Scientist: The target is Ribonuclease P protein component 2 from Candidatus Lokiarchaeota: MVVKKERNRYILFKVIAKGNSDLDQREVLNAIWQSIWKYFGLREASKIGLWLLDIDFKEGFGVIRCSHNTKEIVISAITLITEISSKKVILSPIKTSGTIRSIKTLKKLITNKG

The starting design is a 66-residue minibinder: SEERRKELLKILGQAFIELQIALQDFRQEVEEGIEDDEEREEILEMIDEIMKEIERLFGAMAKLLQ

This is the structural model for those sequences.
């Protein structure tokens, strides 16, 4: 059995934004990349394999996929973000997992508590 | 020379970020706009491969400019 080297990590994070902001996925992705570059440099940024899989300002969460060995860099970068497109936001990591299934399960539990 | 290297790294980083955003936008358009499942999946795989090459090349250039 061959084990693939390209392992992914999925990060569920809470989105706390001021009011009824109309941010979109592109703006969030840009802010995350800018934070990674600012604090870790382009060389580290080129290793992340970052994909913003979901962002839902209504339910207040998002999901990132990145390379498994860059999880800590991504977590640090998103926690350092204080604004996106001149609007105050907080991106707070909740759970990391090697499977998207675990993230989707927790996401359903959080949103069904309403 | 060191001042020039820092400026080139800044330009490269901004180009990298813009390219990453454009690729993610394109990937979303393919997911939403191509109805044929086989064709859609093939193009999505190509986009993923392009991303990997871009990351490799930008990382190599960044290492040379440090």
């Amino acid at each position: 059995m061959v084990v693939k080297k390209e392992r992914n990590r999925y990060i569920l994070f809470k989105v706390i934004a001021k009011g009824n902001s109309d941010l979109d996925q592109r703006e969030v992705l840009n802010a995350i990349w800018q934070s990674i570059w600012k604090y870790f440099g382009l060389r580290e940024a080129s290793k992340i394999g970052l994909w913003l899989l979901d962002i839902d300002f209504k339910e207040g969460f998002g999901v990132i996929r990145c390379s498994h060995n860059t999880k800590e860099i991504v977590i640090s970068a998103i926690t350092l973000i204080t604004e996106i497109s001149s609007k105050k936001v907080i991106l707070s990591p909740i759970k990391t997992s090697g499977t998207i299934r675990s993230i989707k399960t927790l996401k359903k539990l959080i949103t069904n508590k309403g | 020379s060191e001042e020039r290297r820092k400026e080139l790294l800044k330009i490269l980083g901004q180009a990298f970020i813009e390219l990453q955003i454009a690729l993610q936008d394109f990937r979303q358009e393919v997911e939403e706009g191509i109805e044929d499942d086989e064709e859609r999946e093939e193009i999505l795989e190509m986009i993923d491969e392009i991303m990997k090459e871009i990351e490799r090349l930008f990382g190599a250039m960044a290492k040379l400019l440090q």

How does it sit on the target?

Colleague: The structures and binding effects are all predictions, not measurements, and may be mistaken. On the binder's first helix, L12, Q14, F16, I17 and Q20 cover a largely hydrophobic patch around the target's W33, W37 and L42. Further along, I21 rests against target R26, L29 and N30, Q24 hydrogen-bonds to the backbone of target L52, and D25 pairs with target R26. The second helix sets M51 against target W51, E55 against target S46 and G49, and K63 beside target R43.

Scientist: What does F16I do to the binder?

Colleague: Predicted affinity decreases. F16 lies among the target's W33, L42, A45 and S46, and the mutant cannot be placed reliably. The shorter, branched isoleucine probably cannot cover the same surface as the ring.

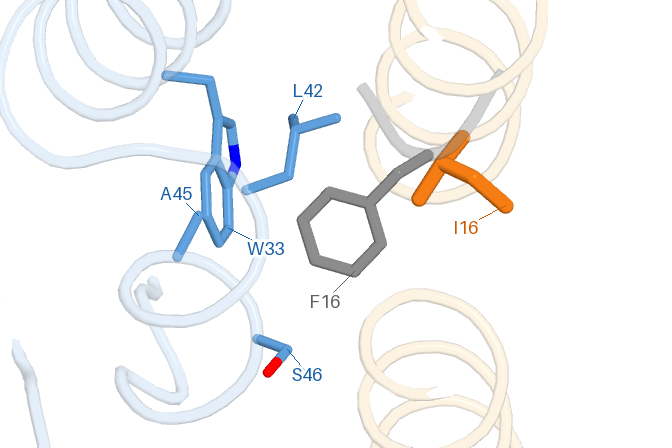
F16I near target W33, L42, A45 and S46, with the old side chain gray, the new one orange and target residues blue. Dashes in these pictures mark polar contacts in a single prediction; some don't hold up in repeat predictions, and the text doesn't count them.

Scientist: And D48E?

Colleague: It is a far better predicted binder and becomes the parent sequence. Aspartate only grazes target W51, whereas glutamate hydrogen-bonds to it and forms a salt bridge with target R65. One extra methylene apparently brings the same charge within reach. Binder L23, Q24 and Q28 also gain contacts with target W51, L52 and Q25, respectively.

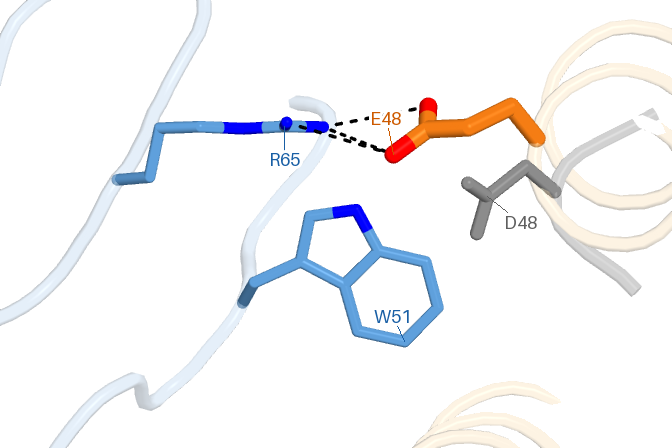
D48E beside target W51 and R65.

Scientist: What happens with G13Y?

Colleague: This mutant is predicted to bind far worse. Glycine sits at the edge of target W37 and L42. Tyrosine presses against both and adds hydrogen bonds to the target's backbone, but the binder shifts, and its L12 and F16 leave target L42. The new contacts seem to cost the existing fit.

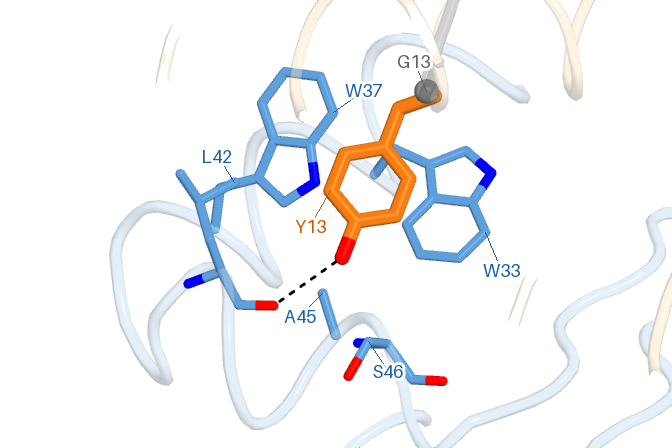
G13Y near target W33, W37, L42, A45 and S46, with the old binder overlaid on the new pose.

Scientist: How about M51Y?

Colleague: Predicted affinity is much lower. Methionine lies along target G49, L50 and W51. Tyrosine stays there and hydrogen-bonds to the L50 backbone, while binder E48 loses its hydrogen bond to target W51. A rigid ring may be too bulky here.

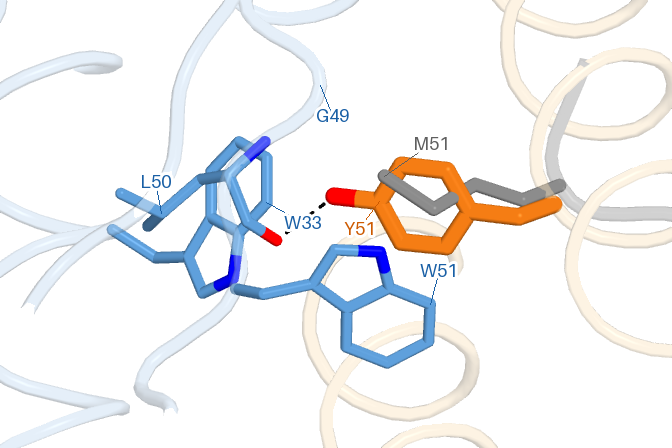
M51Y with target W33, G49, L50 and W51.

Scientist: What does G13L give?

Colleague: A far poorer predicted binder. Leucine reaches target Q34 and W37, but again the binder moves and its L12 and F16 lose target L42. Since tyrosine does likewise, glycine probably lets this helix approach closely.

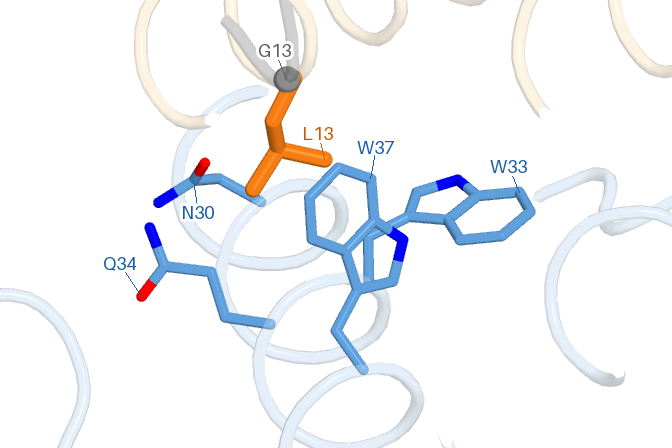
G13L near target N30, W33, Q34 and W37, with the old binder overlaid on the new pose.

Scientist: And M51F+G59P+Q66D?

Colleague: It is expected to be a much weaker binder. No dependable arrangement emerges, so the new contacts are unknown. Proline could disrupt the second helix near target R43 and S46, or phenylalanine could crowd target W51, but the effects cannot be separated.

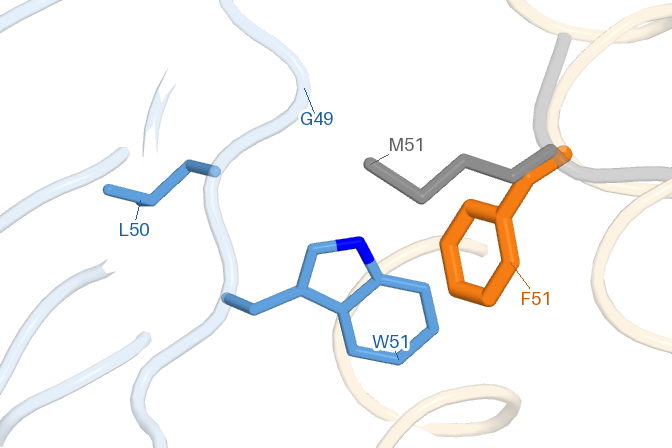
M51F beside target G49, L50 and W51.

Scientist: What about Q20Y+L23I+A62W?

Colleague: Predicted affinity decreases sharply. In the parent sequence these residues meet target W33, W51 and L42, respectively, while the mutant's placement is uncertain. Adding large aromatic rings may overfill the interface, though no single mutation can be blamed.

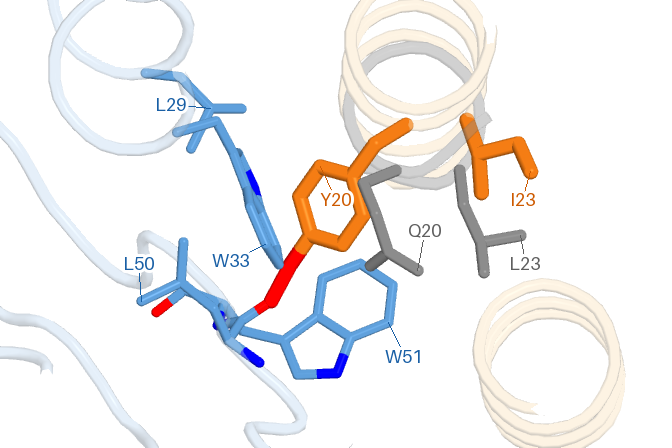
Q20Y and L23I with target L29, W33, L50 and W51.

Scientist: How does I21W fare?

Colleague: It is predicted to bind much worse. Isoleucine nestles against R26, L29 and N30 on a target helix, and with tryptophan there is no convincing bound position. That space is probably too tight for an indole ring.

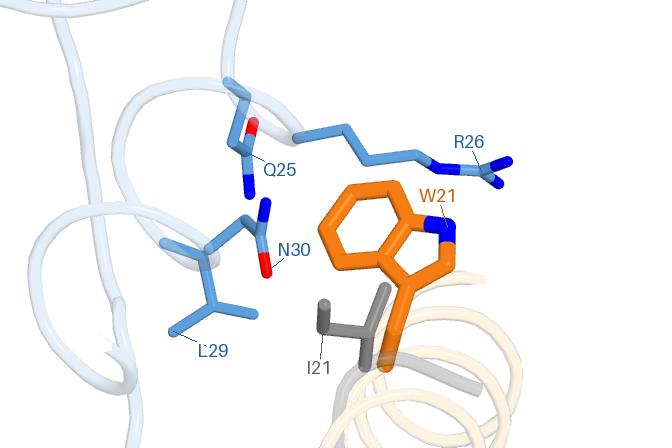
I21W near target Q25, R26, L29 and N30.

Scientist: And K63L?

Colleague: Predicted affinity is far lower. Leucine keeps the contact with target R43 and removes a positive charge beside it, which would ordinarily seem helpful. Elsewhere, though, binder L23 and M51 lose contact with target W51 and L50, respectively, and binder E48 loses its hydrogen bond. The local chemistry does not explain this result.

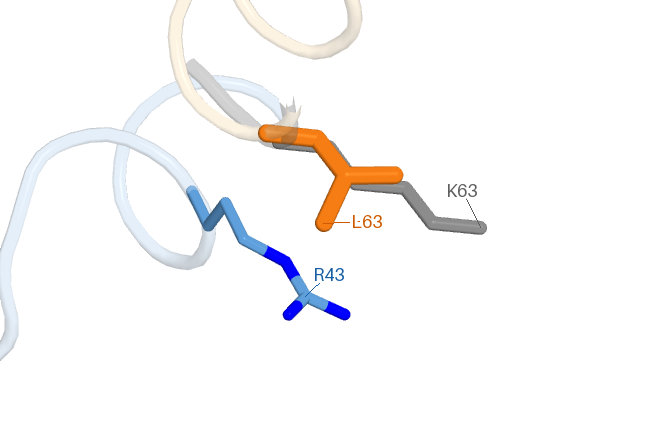
K63L beside target R43.

Scientist: What comes of L9I+F16W+E55I?

Colleague: Predicted affinity is about the same, so the parent sequence stays. Binder position 9 remains peripheral. Tryptophan keeps target W33, A45 and S46 but loses L42, and I55 trades a hydrogen bond to target G49 for contact with target K47 and I48. Another aromatic seems tolerable at position 16, although gains and losses could be cancelling.

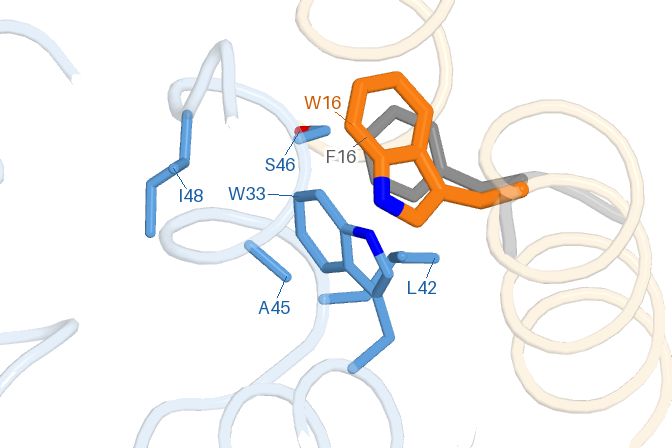
F16W among target W33, L42, A45, S46 and I48.

Scientist: And R27N+M51S+G59Y?

Colleague: That mutant is a much poorer predicted binder. N27 still meets target W51, serine hardly reaches it, and Y59 gains target R43 and K47. Binder L23, Q24 and Q28 lose the contacts that came with D48E, which may matter, but the responsible mutation is unclear.

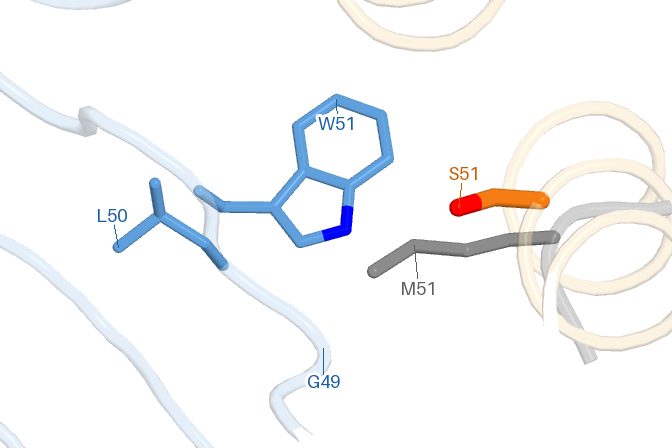
M51S with target G49, L50 and W51.

Scientist: What does D25W do?

Colleague: The mutant is expected to be a weaker binder. Tryptophan leans on target R26 but cannot replace aspartate's salt bridge, and binder E48 loses its hydrogen bond to target W51. Charge pairing appears to suit this arginine better than bulk.

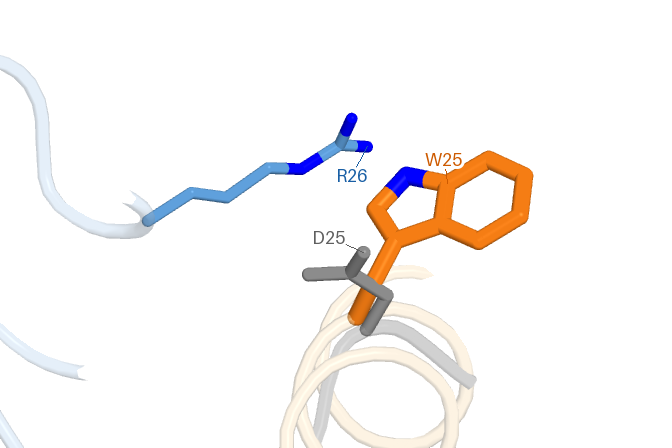
D25W beside target R26.

Scientist: How about F16E?

Colleague: Predicted affinity decreases greatly. The mutant has no trustworthy placement, plausibly because glutamate removes the ring and puts a charge against target W33, L42 and A45, where shedding its water would be costly.

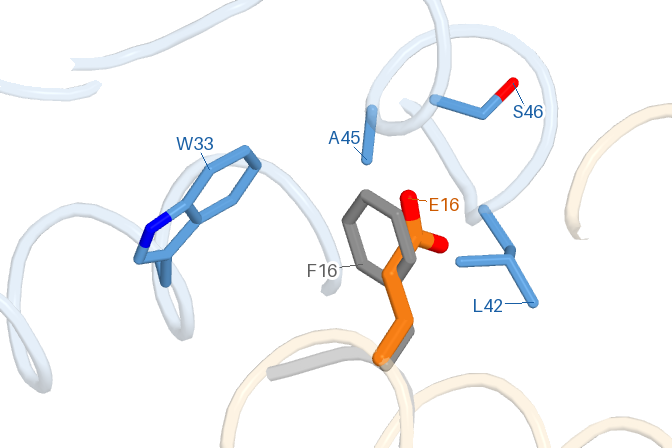
F16E overlaid on the earlier design's pose, near target W33, L42, A45 and S46.

Scientist: And M51N?

Colleague: It is predicted to bind better and joins D48E in the parent sequence. Asparagine keeps target W51 but gives up G49 and L50, and binder E48 loses its hydrogen bond. These contacts do not explain the gain, though a compact polar group may suit this spot. That same bond is lost in several poorer mutants, so its loss alone is unlikely to explain them.

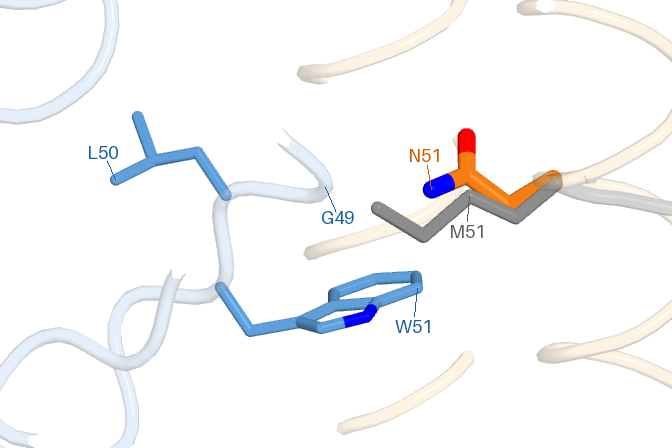
M51N with target G49, L50 and W51.

Scientist: What happens with Q14E+Q20K+E55R?

Colleague: Predicted affinity is much lower. E14 and K20 still touch target W37 and W33, respectively. R55 gains a salt bridge with target E6 but drops the hydrogen bond to the target's G49 backbone. That loss, or the new charges beside the tryptophans, might outweigh the added contacts.

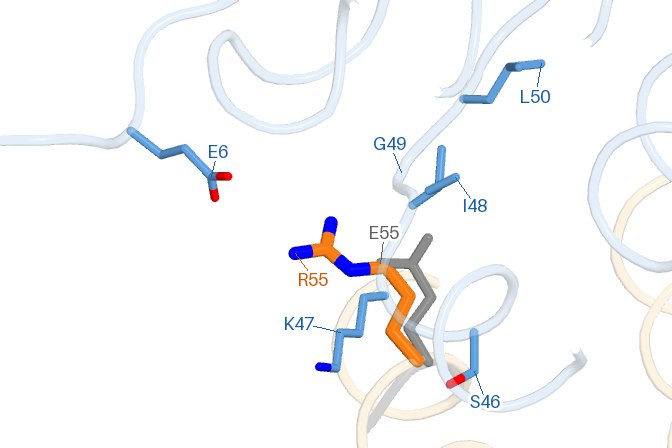
E55R near target E6, S46, K47, I48, G49 and L50.

Scientist: And K10E?

Colleague: Predicted affinity is essentially unchanged, and the mutation is not kept. Glutamate rests against target W37, which lysine only skims, but this contact seems to add little.

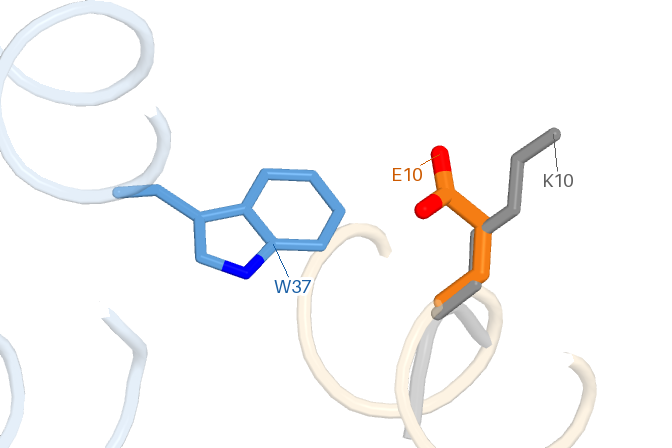
K10E beside target W37.

Scientist: What about Q28N+E42K+I47L?

Colleague: This is expected to be a stronger binder, and all three mutations enter the parent sequence. N28 loses the hydrogen bond to target Q25, position 42 has no lasting target contact either way, and L47 touches target W51 as isoleucine does. Binder E48 regains its hydrogen bond to that tryptophan. Leucine may refine the fit there, but no mutant isolates it.

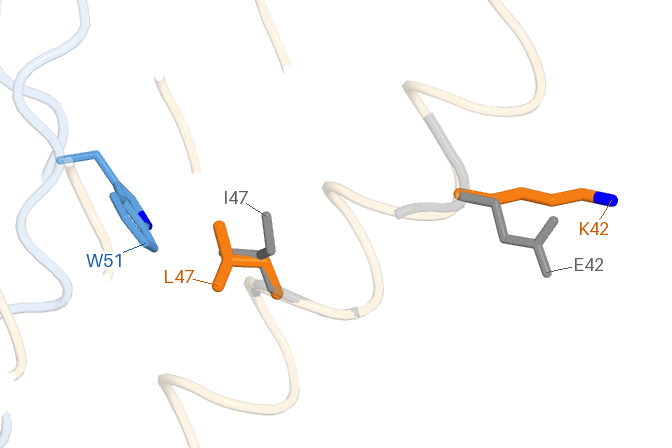
I47L and E42K, shown with target W51.

Scientist: How does F16Y+D25Y+K63W fare?

Colleague: It is a poorer predicted binder. Y16 loses target A45, Y25 gives up the salt bridge with target R26, and W63 stays against target R43. Binder N28 gains a hydrogen bond to target Q25. The missing salt bridge echoes D25W, though the other mutations may contribute.

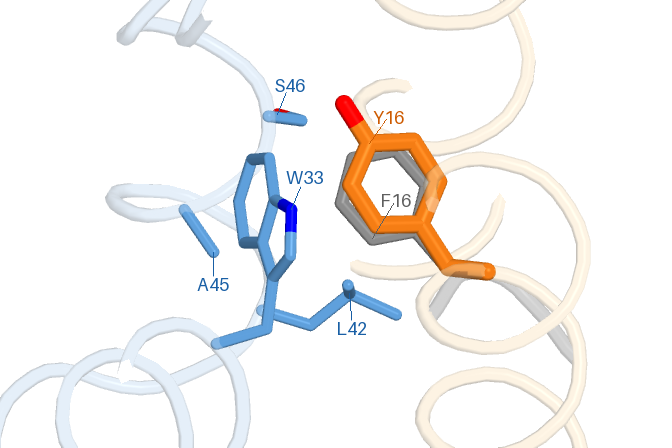
F16Y among target W33, L42, A45 and S46.

Scientist: Which design is best overall?

Colleague: The one carrying Q28N+E42K+I47L+D48E+M51N, which has a confidently modelled interface and is predicted to bind far better than the start: SEERRKELLKILGQAFIELQIALQDFRNEVEEGIEDDEEREKILEMLEEINKEIERLFGAMAKLLQ

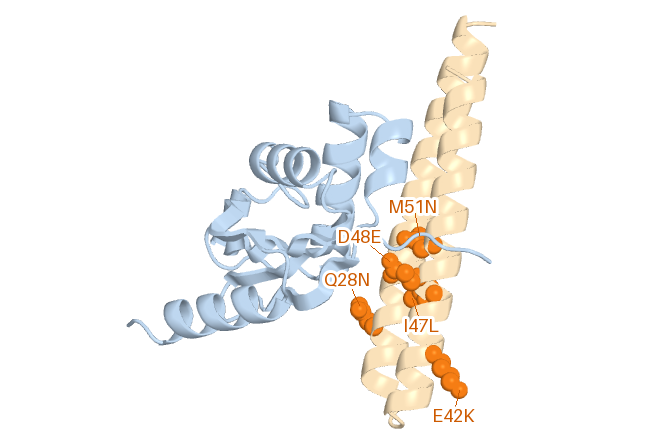
The final complex, with the target pale blue, the binder pale orange and side chains that differ from the start as orange spheres.

Scientist: So what does this target want from a binder?

Colleague: On the first helix, the predictions favor an aromatic ring at 16 against target W33, L42 and A45, with glycine at 13 allowing a close approach. They also favor a moderately sized hydrophobic residue at 21 and aspartate at 25 facing target R26.

On the second helix, the clearest preference is glutamate at 48, long enough to reach target W51 and R65. Asparagine is favored at 51, while leucine at 47 has support only alongside Q28N+E42K.

The predictions argue against bulk at binder positions 13, 21 and 51, isoleucine or a negative charge at 16, leucine at 63, and giving up the salt bridge at 25. Added contacts seem to help only when the existing fit survives.